Engineer: How does a small helical binder cover exposed methionine, isoleucine and phenylalanine side chains while accommodating the lysines around them? That is the problem posed by this site on a tail assembly chaperone from unclassified Caudoviricetes.

The target, possibly one domain of the protein: MSATETTEVQAQAPEILSREDALAKIFSAKPEHQDTVLFGVAVQLRNPTLEEVLDAQAQEDKKRAAVDMLIRYVFLPNGEKLFGEEHVESLLGLPFGKDLQDIQKAIMKLSGIEVKGDDKSQAEADPA

The starting minibinder, 68 residues long: SEEEEEELKKMIPELMRIEAELERRVRESPEGSEERARLLRQLNIVSIFLEIYLAALIEEIEEEEEES

The two are predicted to dock like this:
């Protein structure tokens, strides 16, 4: 071992992992996420998987695409998806109010879309 | 319902503006680039949300008609 191999002290130089450890690390890679609340339930928004992005490009039915957006982006804090295909009709029945609108704004933010209406101080809610 | 209408009326013009901006950026981006693919995904998201907001506004108008 030459003295030039003292990288162990450095900022955690990449280690050669066993196959099992490498797979676990890659498949547990943390996507960017945003913690939020949906109808009083703590949830996480995460970017979709590669397959989901490809499927979204193929979907022409906008009603189904809207539901698919919720299925793909919304997770429990533990990383499990909250919604699945069995919930499509229930999701279509959700009231479209502040809770869903806040989720949609958060999805846009997570996706890199800038929304001017994001500034709530712009609303003139004080003329009483 | 009045609060819901005001929120919808606020967000629809903003989503339309964002959609137009994204459409412009897509046209200016190189074909086949990763940037263009990203912009198209963003455009798809905005288009879906705009559709939902418009449908919600129509639903609010129909509820007012049912009241009478």

Analyst: Every structure and binding outcome here is a computational prediction, and none comes from an assay. The binder's second helix lies across target M69, F96, M108 and I113, while its first reaches F96, K105, M108 and K116. Each mutant is made from, and compared with, the best design so far, the incumbent.

Engineer: What does L40K do? Binder L40, on the second helix, has no lasting contact with the target.

Analyst: Predicted binding is about the same. The lysine finds no partner either, which probably explains why the added charge matters so little. The starting design remains the incumbent.

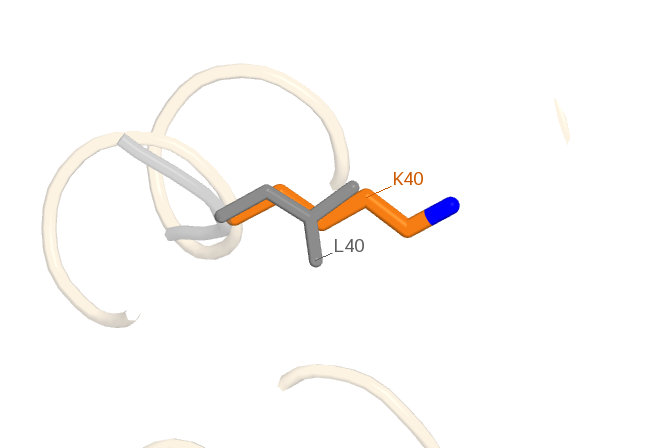
L40K, with no target residue near enough to draw; close-ups show old side chains in gray, new ones in orange and target residues in blue. Each close-up shows one of several predicted models, with close polar atoms joined by dashes; the text goes by what most predictions agree on, which may be fewer bonds.

Engineer: And Q42Y? That glutamine hydrogen-bonds to the backbone of target S111 and rests against I113.

Analyst: This mutant is far less likely to bind, by the model, and has no reliable bound arrangement. A bulky, rigid ring probably cannot fit where the slim amide approaches the target backbone. The glutamine stays.

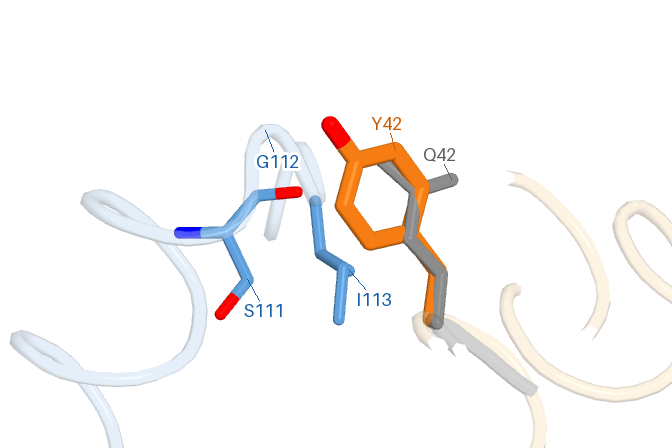
Q42Y laid onto the earlier design's pose, beside target S111, G112 and I113.

Engineer: Take I18P/F49Y/E51K. Binder I18 grazes target I113, E114 and V115; F49 sits against target M69, Q104, I107 and M108; and E51 meets target K62.

Analyst: Together they are predicted to destabilize the complex greatly, and none is kept. No trustworthy placement emerges. Proline could disrupt the first helix, tyrosine could bury a hydroxyl among nonpolar groups, and lysine could repel target K62, but their effects cannot be separated.

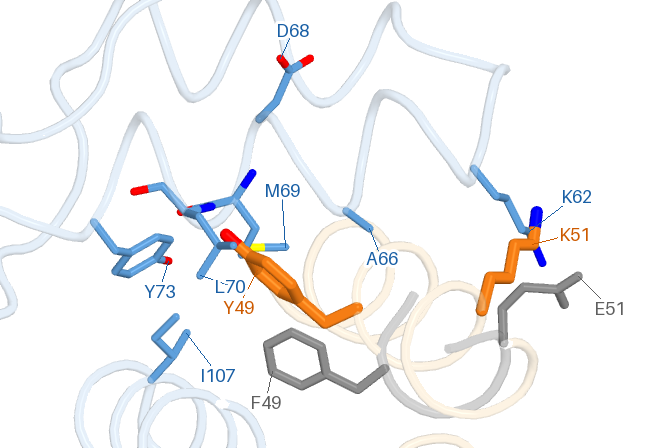
F49Y and E51K laid onto the earlier pose, near target K62, M69, Y73 and I107.

Engineer: What about S47Q, where the serine hydrogen-bonds to target K62?

Analyst: It is computed to be roughly neutral, so serine stays. The glutamine loses that bond, while binder E14 gains one to the backbone of target K116. Either the changes offset each other or the serine's bond contributes little.

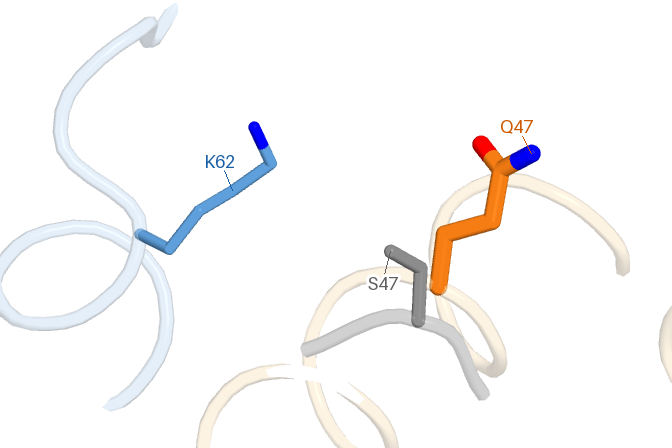
S47Q beside target K62.

Engineer: E14K reverses a charge on the first helix, where the glutamate lies against target K116. What follows?

Analyst: The mutant is about as likely to bind, by the model, and is not adopted. The new lysine makes no persistent contact, suggesting that the glutamate's contact is dispensable.

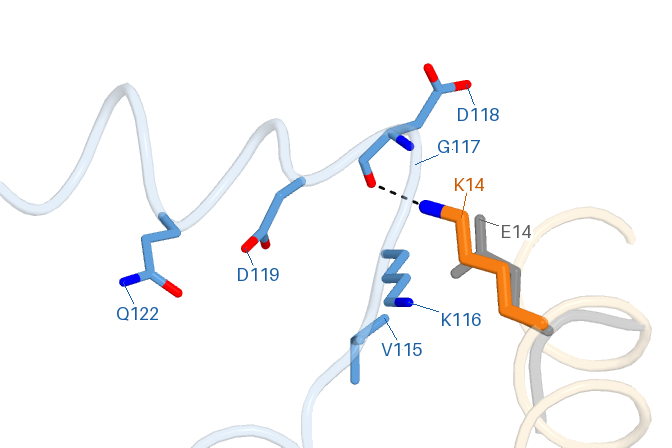
E14K near target V115, K116, D118 and D119.

Engineer: F49V shrinks the side chain facing target M69, Q104, I107 and M108. How does it fare?

Analyst: It is predicted to strengthen binding and becomes the incumbent. Valine keeps target M69, Q104 and M108 but no longer reaches I107, and binder I45 loses target M69. Those losses do not explain the gain; perhaps a compact side chain lets the helix settle with less strain.

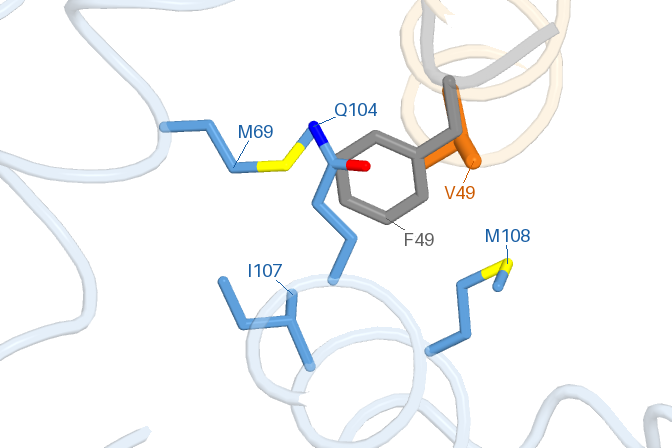
F49V among target M69, Q104, I107 and M108.

Engineer: Then V49M, replacing the valine that touches target M69, Q104 and M108?

Analyst: That is computed to be unfavorable, so valine remains. Methionine retains target Q104 and M108 but loses M69. Since valine also outperforms phenylalanine, this spot seems to suit a short nonpolar group.

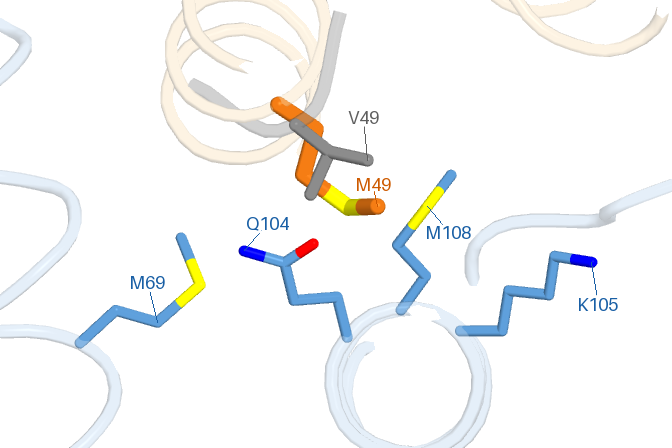
V49M with target M69, Q104, K105 and M108.

Engineer: How does L40K behave on this incumbent? The leucine still has no regular partner on the target.

Analyst: Predicted binding is essentially unchanged, and the mutation is left out. Lysine only brushes target Q57, presumably too lightly to matter.

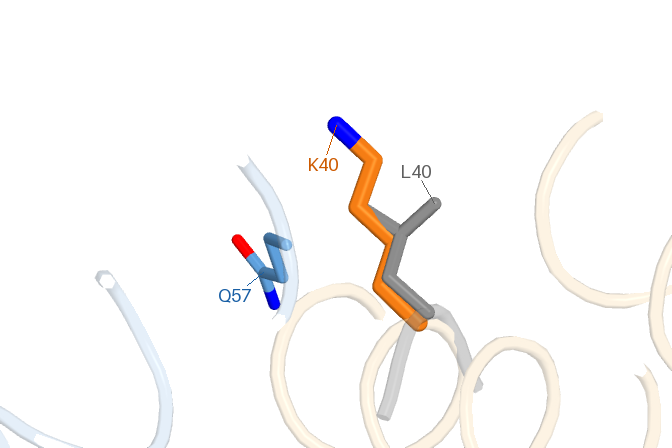
L40K beside target Q57.

Engineer: A37L enlarges a second-helix alanine that makes no sustained target contact. What happens?

Analyst: It is predicted to stabilize the complex and joins F49V in the incumbent. Leucine lightly touches target L50, L54 and Q57, while binder R41, a turn away, gains hydrogen bonds to target N47, Y73 and S111. The leucine may steady this end of the helix against a nonpolar patch, helping position the arginine.

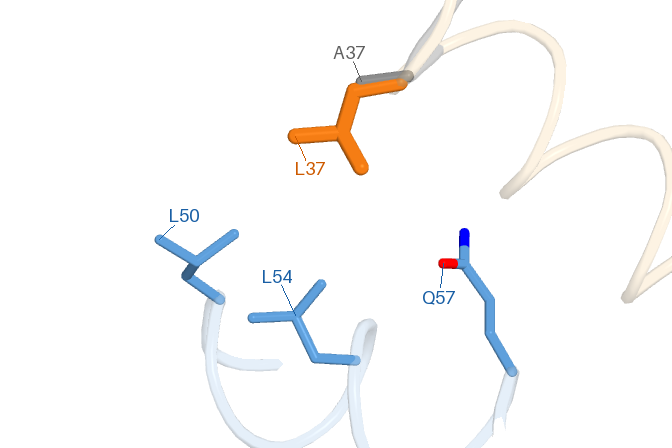
A37L facing target L50, L54 and Q57.

Engineer: And I48T? The isoleucine covers target A65, A66 and M69.

Analyst: The computed effect is negligible, and the incumbent stands. Threonine keeps the alanines but loses M69. Elsewhere, binder L8, L40 and I45 pick up target F96, Q57 and M108, respectively, which may compensate.

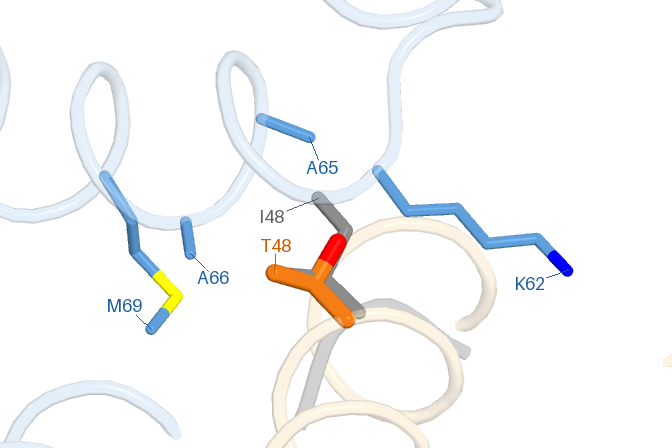
I48T near target K62, A65, A66 and M69.

Engineer: What of A56I, where the alanine's methyl group meets target F96?

Analyst: It is predicted to weaken binding and is dropped. Isoleucine touches the same ring, so the contacts offer no explanation. Its extra bulk may hold the helix away from the target.

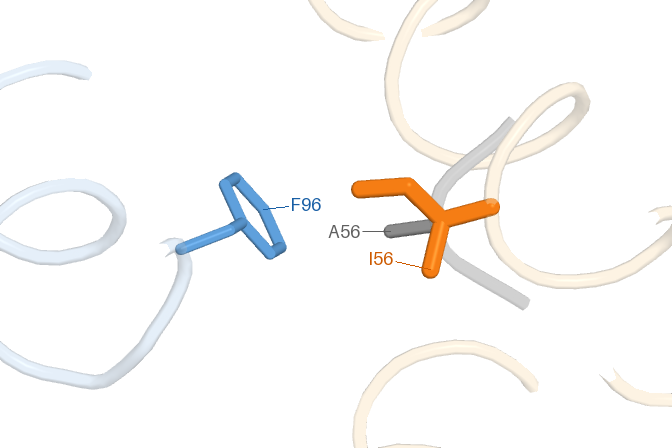
A56I against target F96.

Engineer: Consider R41H/I48T/E51A. The arginine hydrogen-bonds to target N47, Y73 and S111 and lies along P48 and V53. The isoleucine covers target A65, A66 and M69, and the glutamate meets K62.

Analyst: By the model, binding is about equally likely, so the incumbent is retained. Histidine keeps target V53 and the bond to Y73, while threonine and alanine keep their predecessors' partners. The arginine's full network appears not to be essential, although the mutations could mask one another's effects.

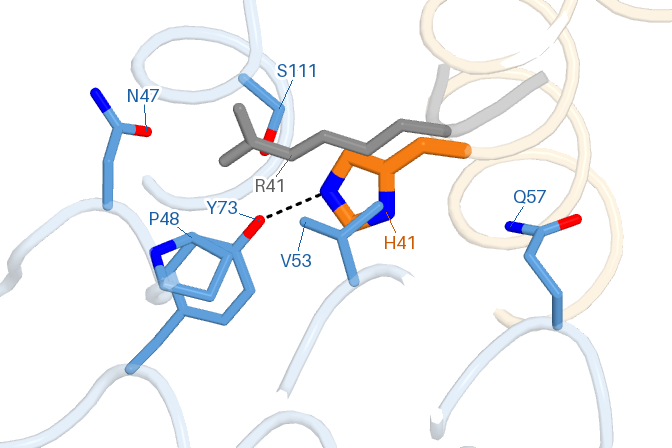
R41H among target N47, P48, V53, Y73 and S111.

Engineer: L15N puts an amide on the first helix, where leucine rests on target M108. What is the result?

Analyst: It is computed to be strongly unfavorable, with no dependable docking geometry, so leucine stays. Asparagine probably makes a poor partner for the greasy methionine, and its low helix propensity may also unsettle the binder's fold.

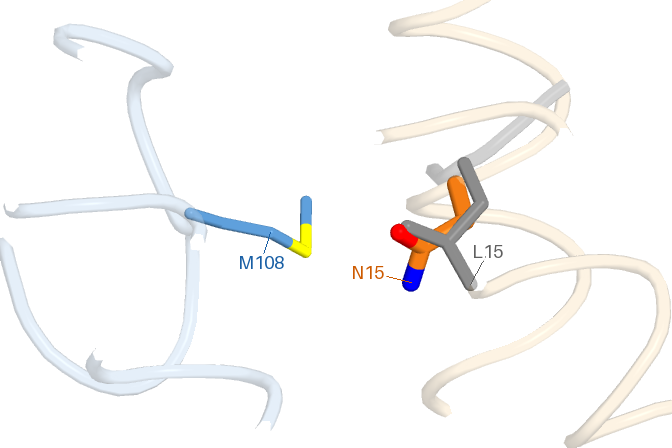
L15N beside target M108.

Engineer: How about I45M? In the incumbent, that isoleucine contacts target I113.

Analyst: The mutant is less likely to bind, by the model, and is set aside. Methionine reaches target Y73, I107, M108, S111 and I113, and binder N44 gains a hydrogen bond to the backbone of target A56. However, binder R41 loses its bonds to target N47, Y73 and S111. The longer chain may crowd that polar corner, so touching more of the target need not help.

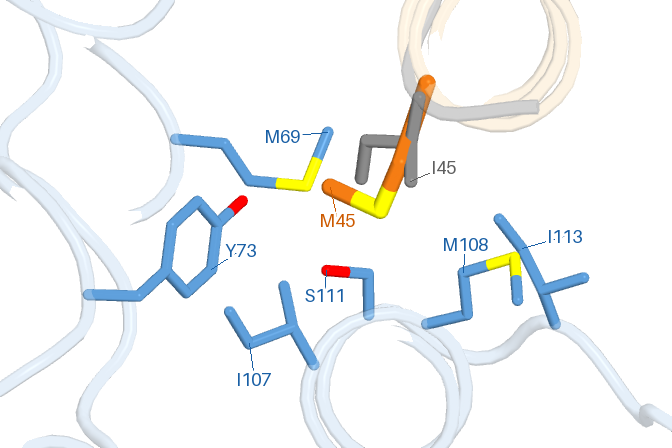
I45M among target M69, Y73, I107, M108, S111 and I113.

Engineer: What does A56L do at the alanine facing target F96?

Analyst: It is predicted to destabilize the complex, leaving alanine in place. Leucine still meets the ring, but binder I52 loses target A66. Leucine suits helices well, so its shared outcome with isoleucine points to size as the likely problem.

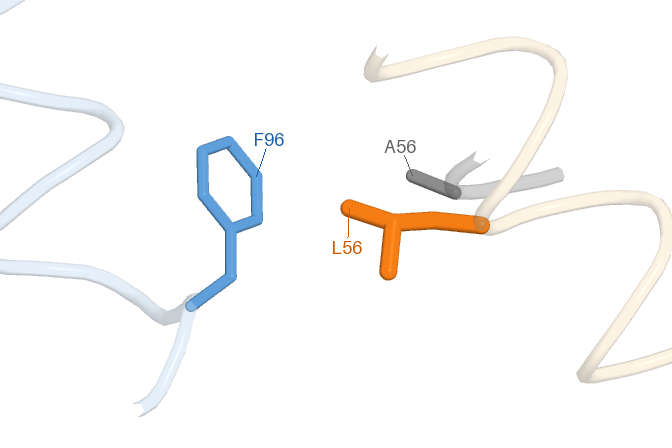
A56L against target F96.

Engineer: And L37R, at the leucine that skims target L50, L54 and Q57?

Analyst: Binding is predicted to weaken, and leucine is kept. Arginine grazes only Q57, and binder R41 loses its bond to target S111. This supports the idea that even light nonpolar contact with the target's leucines is useful.

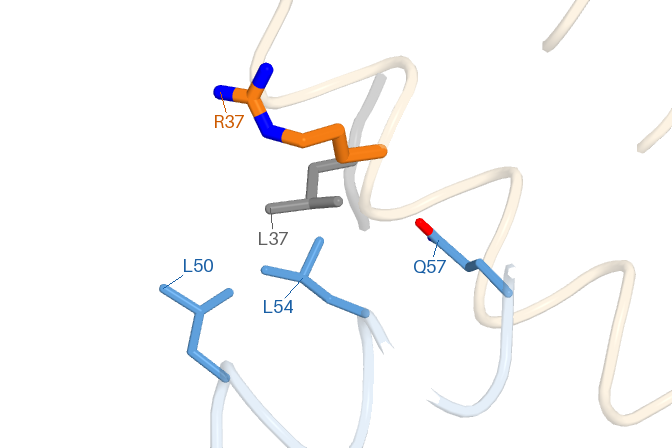
L37R near target L50, L54 and Q57.

Engineer: Take K10A/L40K/I52T. Binder K10 has no stable target contact, L40 brushes target Q57, and I52 lies against target A66 and F96.

Analyst: The combination is computed to be favorable and becomes the incumbent. The alanine makes no lasting contact, the new lysine brushes target Q57, and threonine keeps F96 while losing A66. Binder I45 also gains target M108. A smaller residue at 52 might ease the fit, or alanine might stabilize the first helix. L40K alone is neutral on earlier designs, but no single mutation can take the credit.

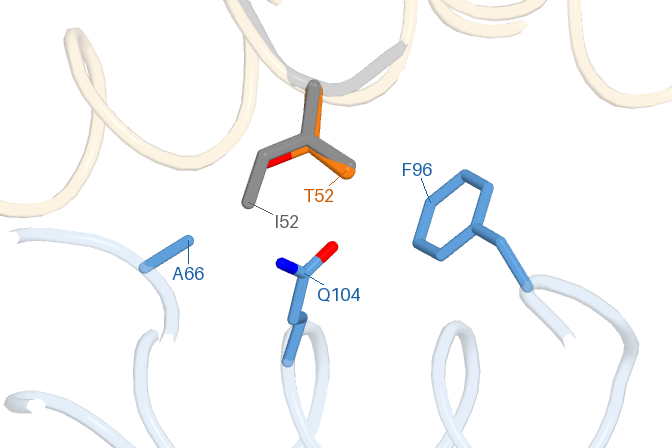
I52T with target A66, F96 and Q104.

Engineer: What about I45V? The isoleucine now touches target M69, M108 and I113.

Analyst: Predicted stability of the complex holds about level, so isoleucine remains. Valine keeps target M108 and I113 but loses M69, while binder R41 gains contact with target P48 and S111. Set beside methionine, this suggests that compact, branched side chains fit here.

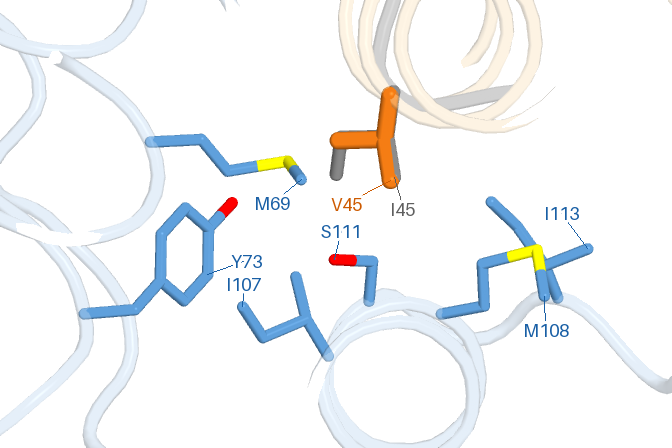
I45V near target M69, M108 and I113.

Engineer: And M11V/K40R/E51D? The methionine lies against target K105 and V115, the lysine grazes Q57, and the glutamate meets K62.

Analyst: This mutant is less likely to bind, by the model, and is not carried forward. Valine loses the methionine's contacts, and the salt bridge from binder E7 to target K105 disappears. Arginine and aspartate keep the old partners. A loosened first helix is a plausible cause, though M11V is not isolated.

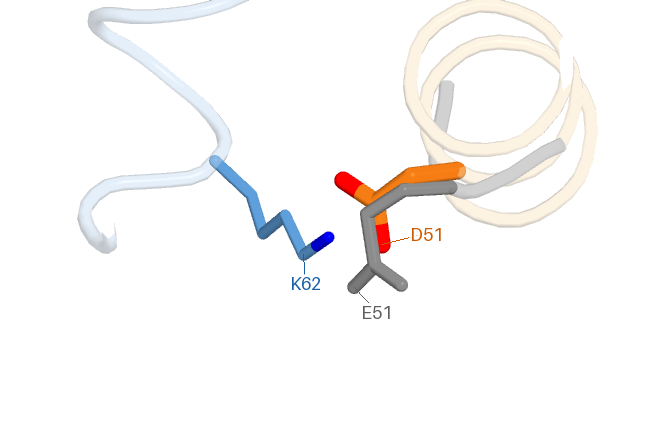
E51D beside target K62.

Engineer: Which design is best overall?

Analyst: The one carrying K10A/A37L/L40K/F49V/I52T. By the model, it is far more likely to bind than the starting design, and its interface is predicted with confidence.

Its sequence: SEEEEEELKAMIPELMRIEAELERRVRESPEGSEERLRLKRQLNIVSIVLETYLAALIEEIEEEEEES

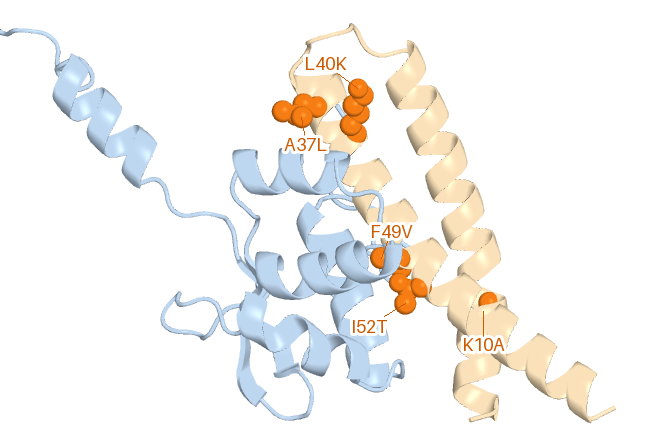
The final complex, with the target in pale blue, the binder in pale orange and side chains that differ from the start as orange spheres.

Engineer: So what does this target want from a binder?

Analyst: The predictions favor a nonpolar center of modest side chains. Binder L15 meets target M108, while binder I45, V46, I48 and V49 cover the surface around target M69, M108 and I113, with compact, branched residues preferred at 45 and 49. Binder T52, Y53 and a small alanine at 56 meet target F96, and leucine at 37 suits target L50 and L54.

Around that center, they favor glutamine at binder position 42, bonding to the backbone of target S111 and G112. Binder R41 bonds to target N47, Y73 and S111, though histidine is tolerated in combination. Binder E7 and M11 seem worth keeping against target K105, whereas binder positions 14, 40 and 47 tolerate the changes tried, and 48 accepts threonine.

The predictions argue against tyrosine at 42 and asparagine at 15 above all, along with the I18P/F49Y/E51K combination. They also disfavor arginine at 37, methionine at 45 or 49, and added bulk at 56.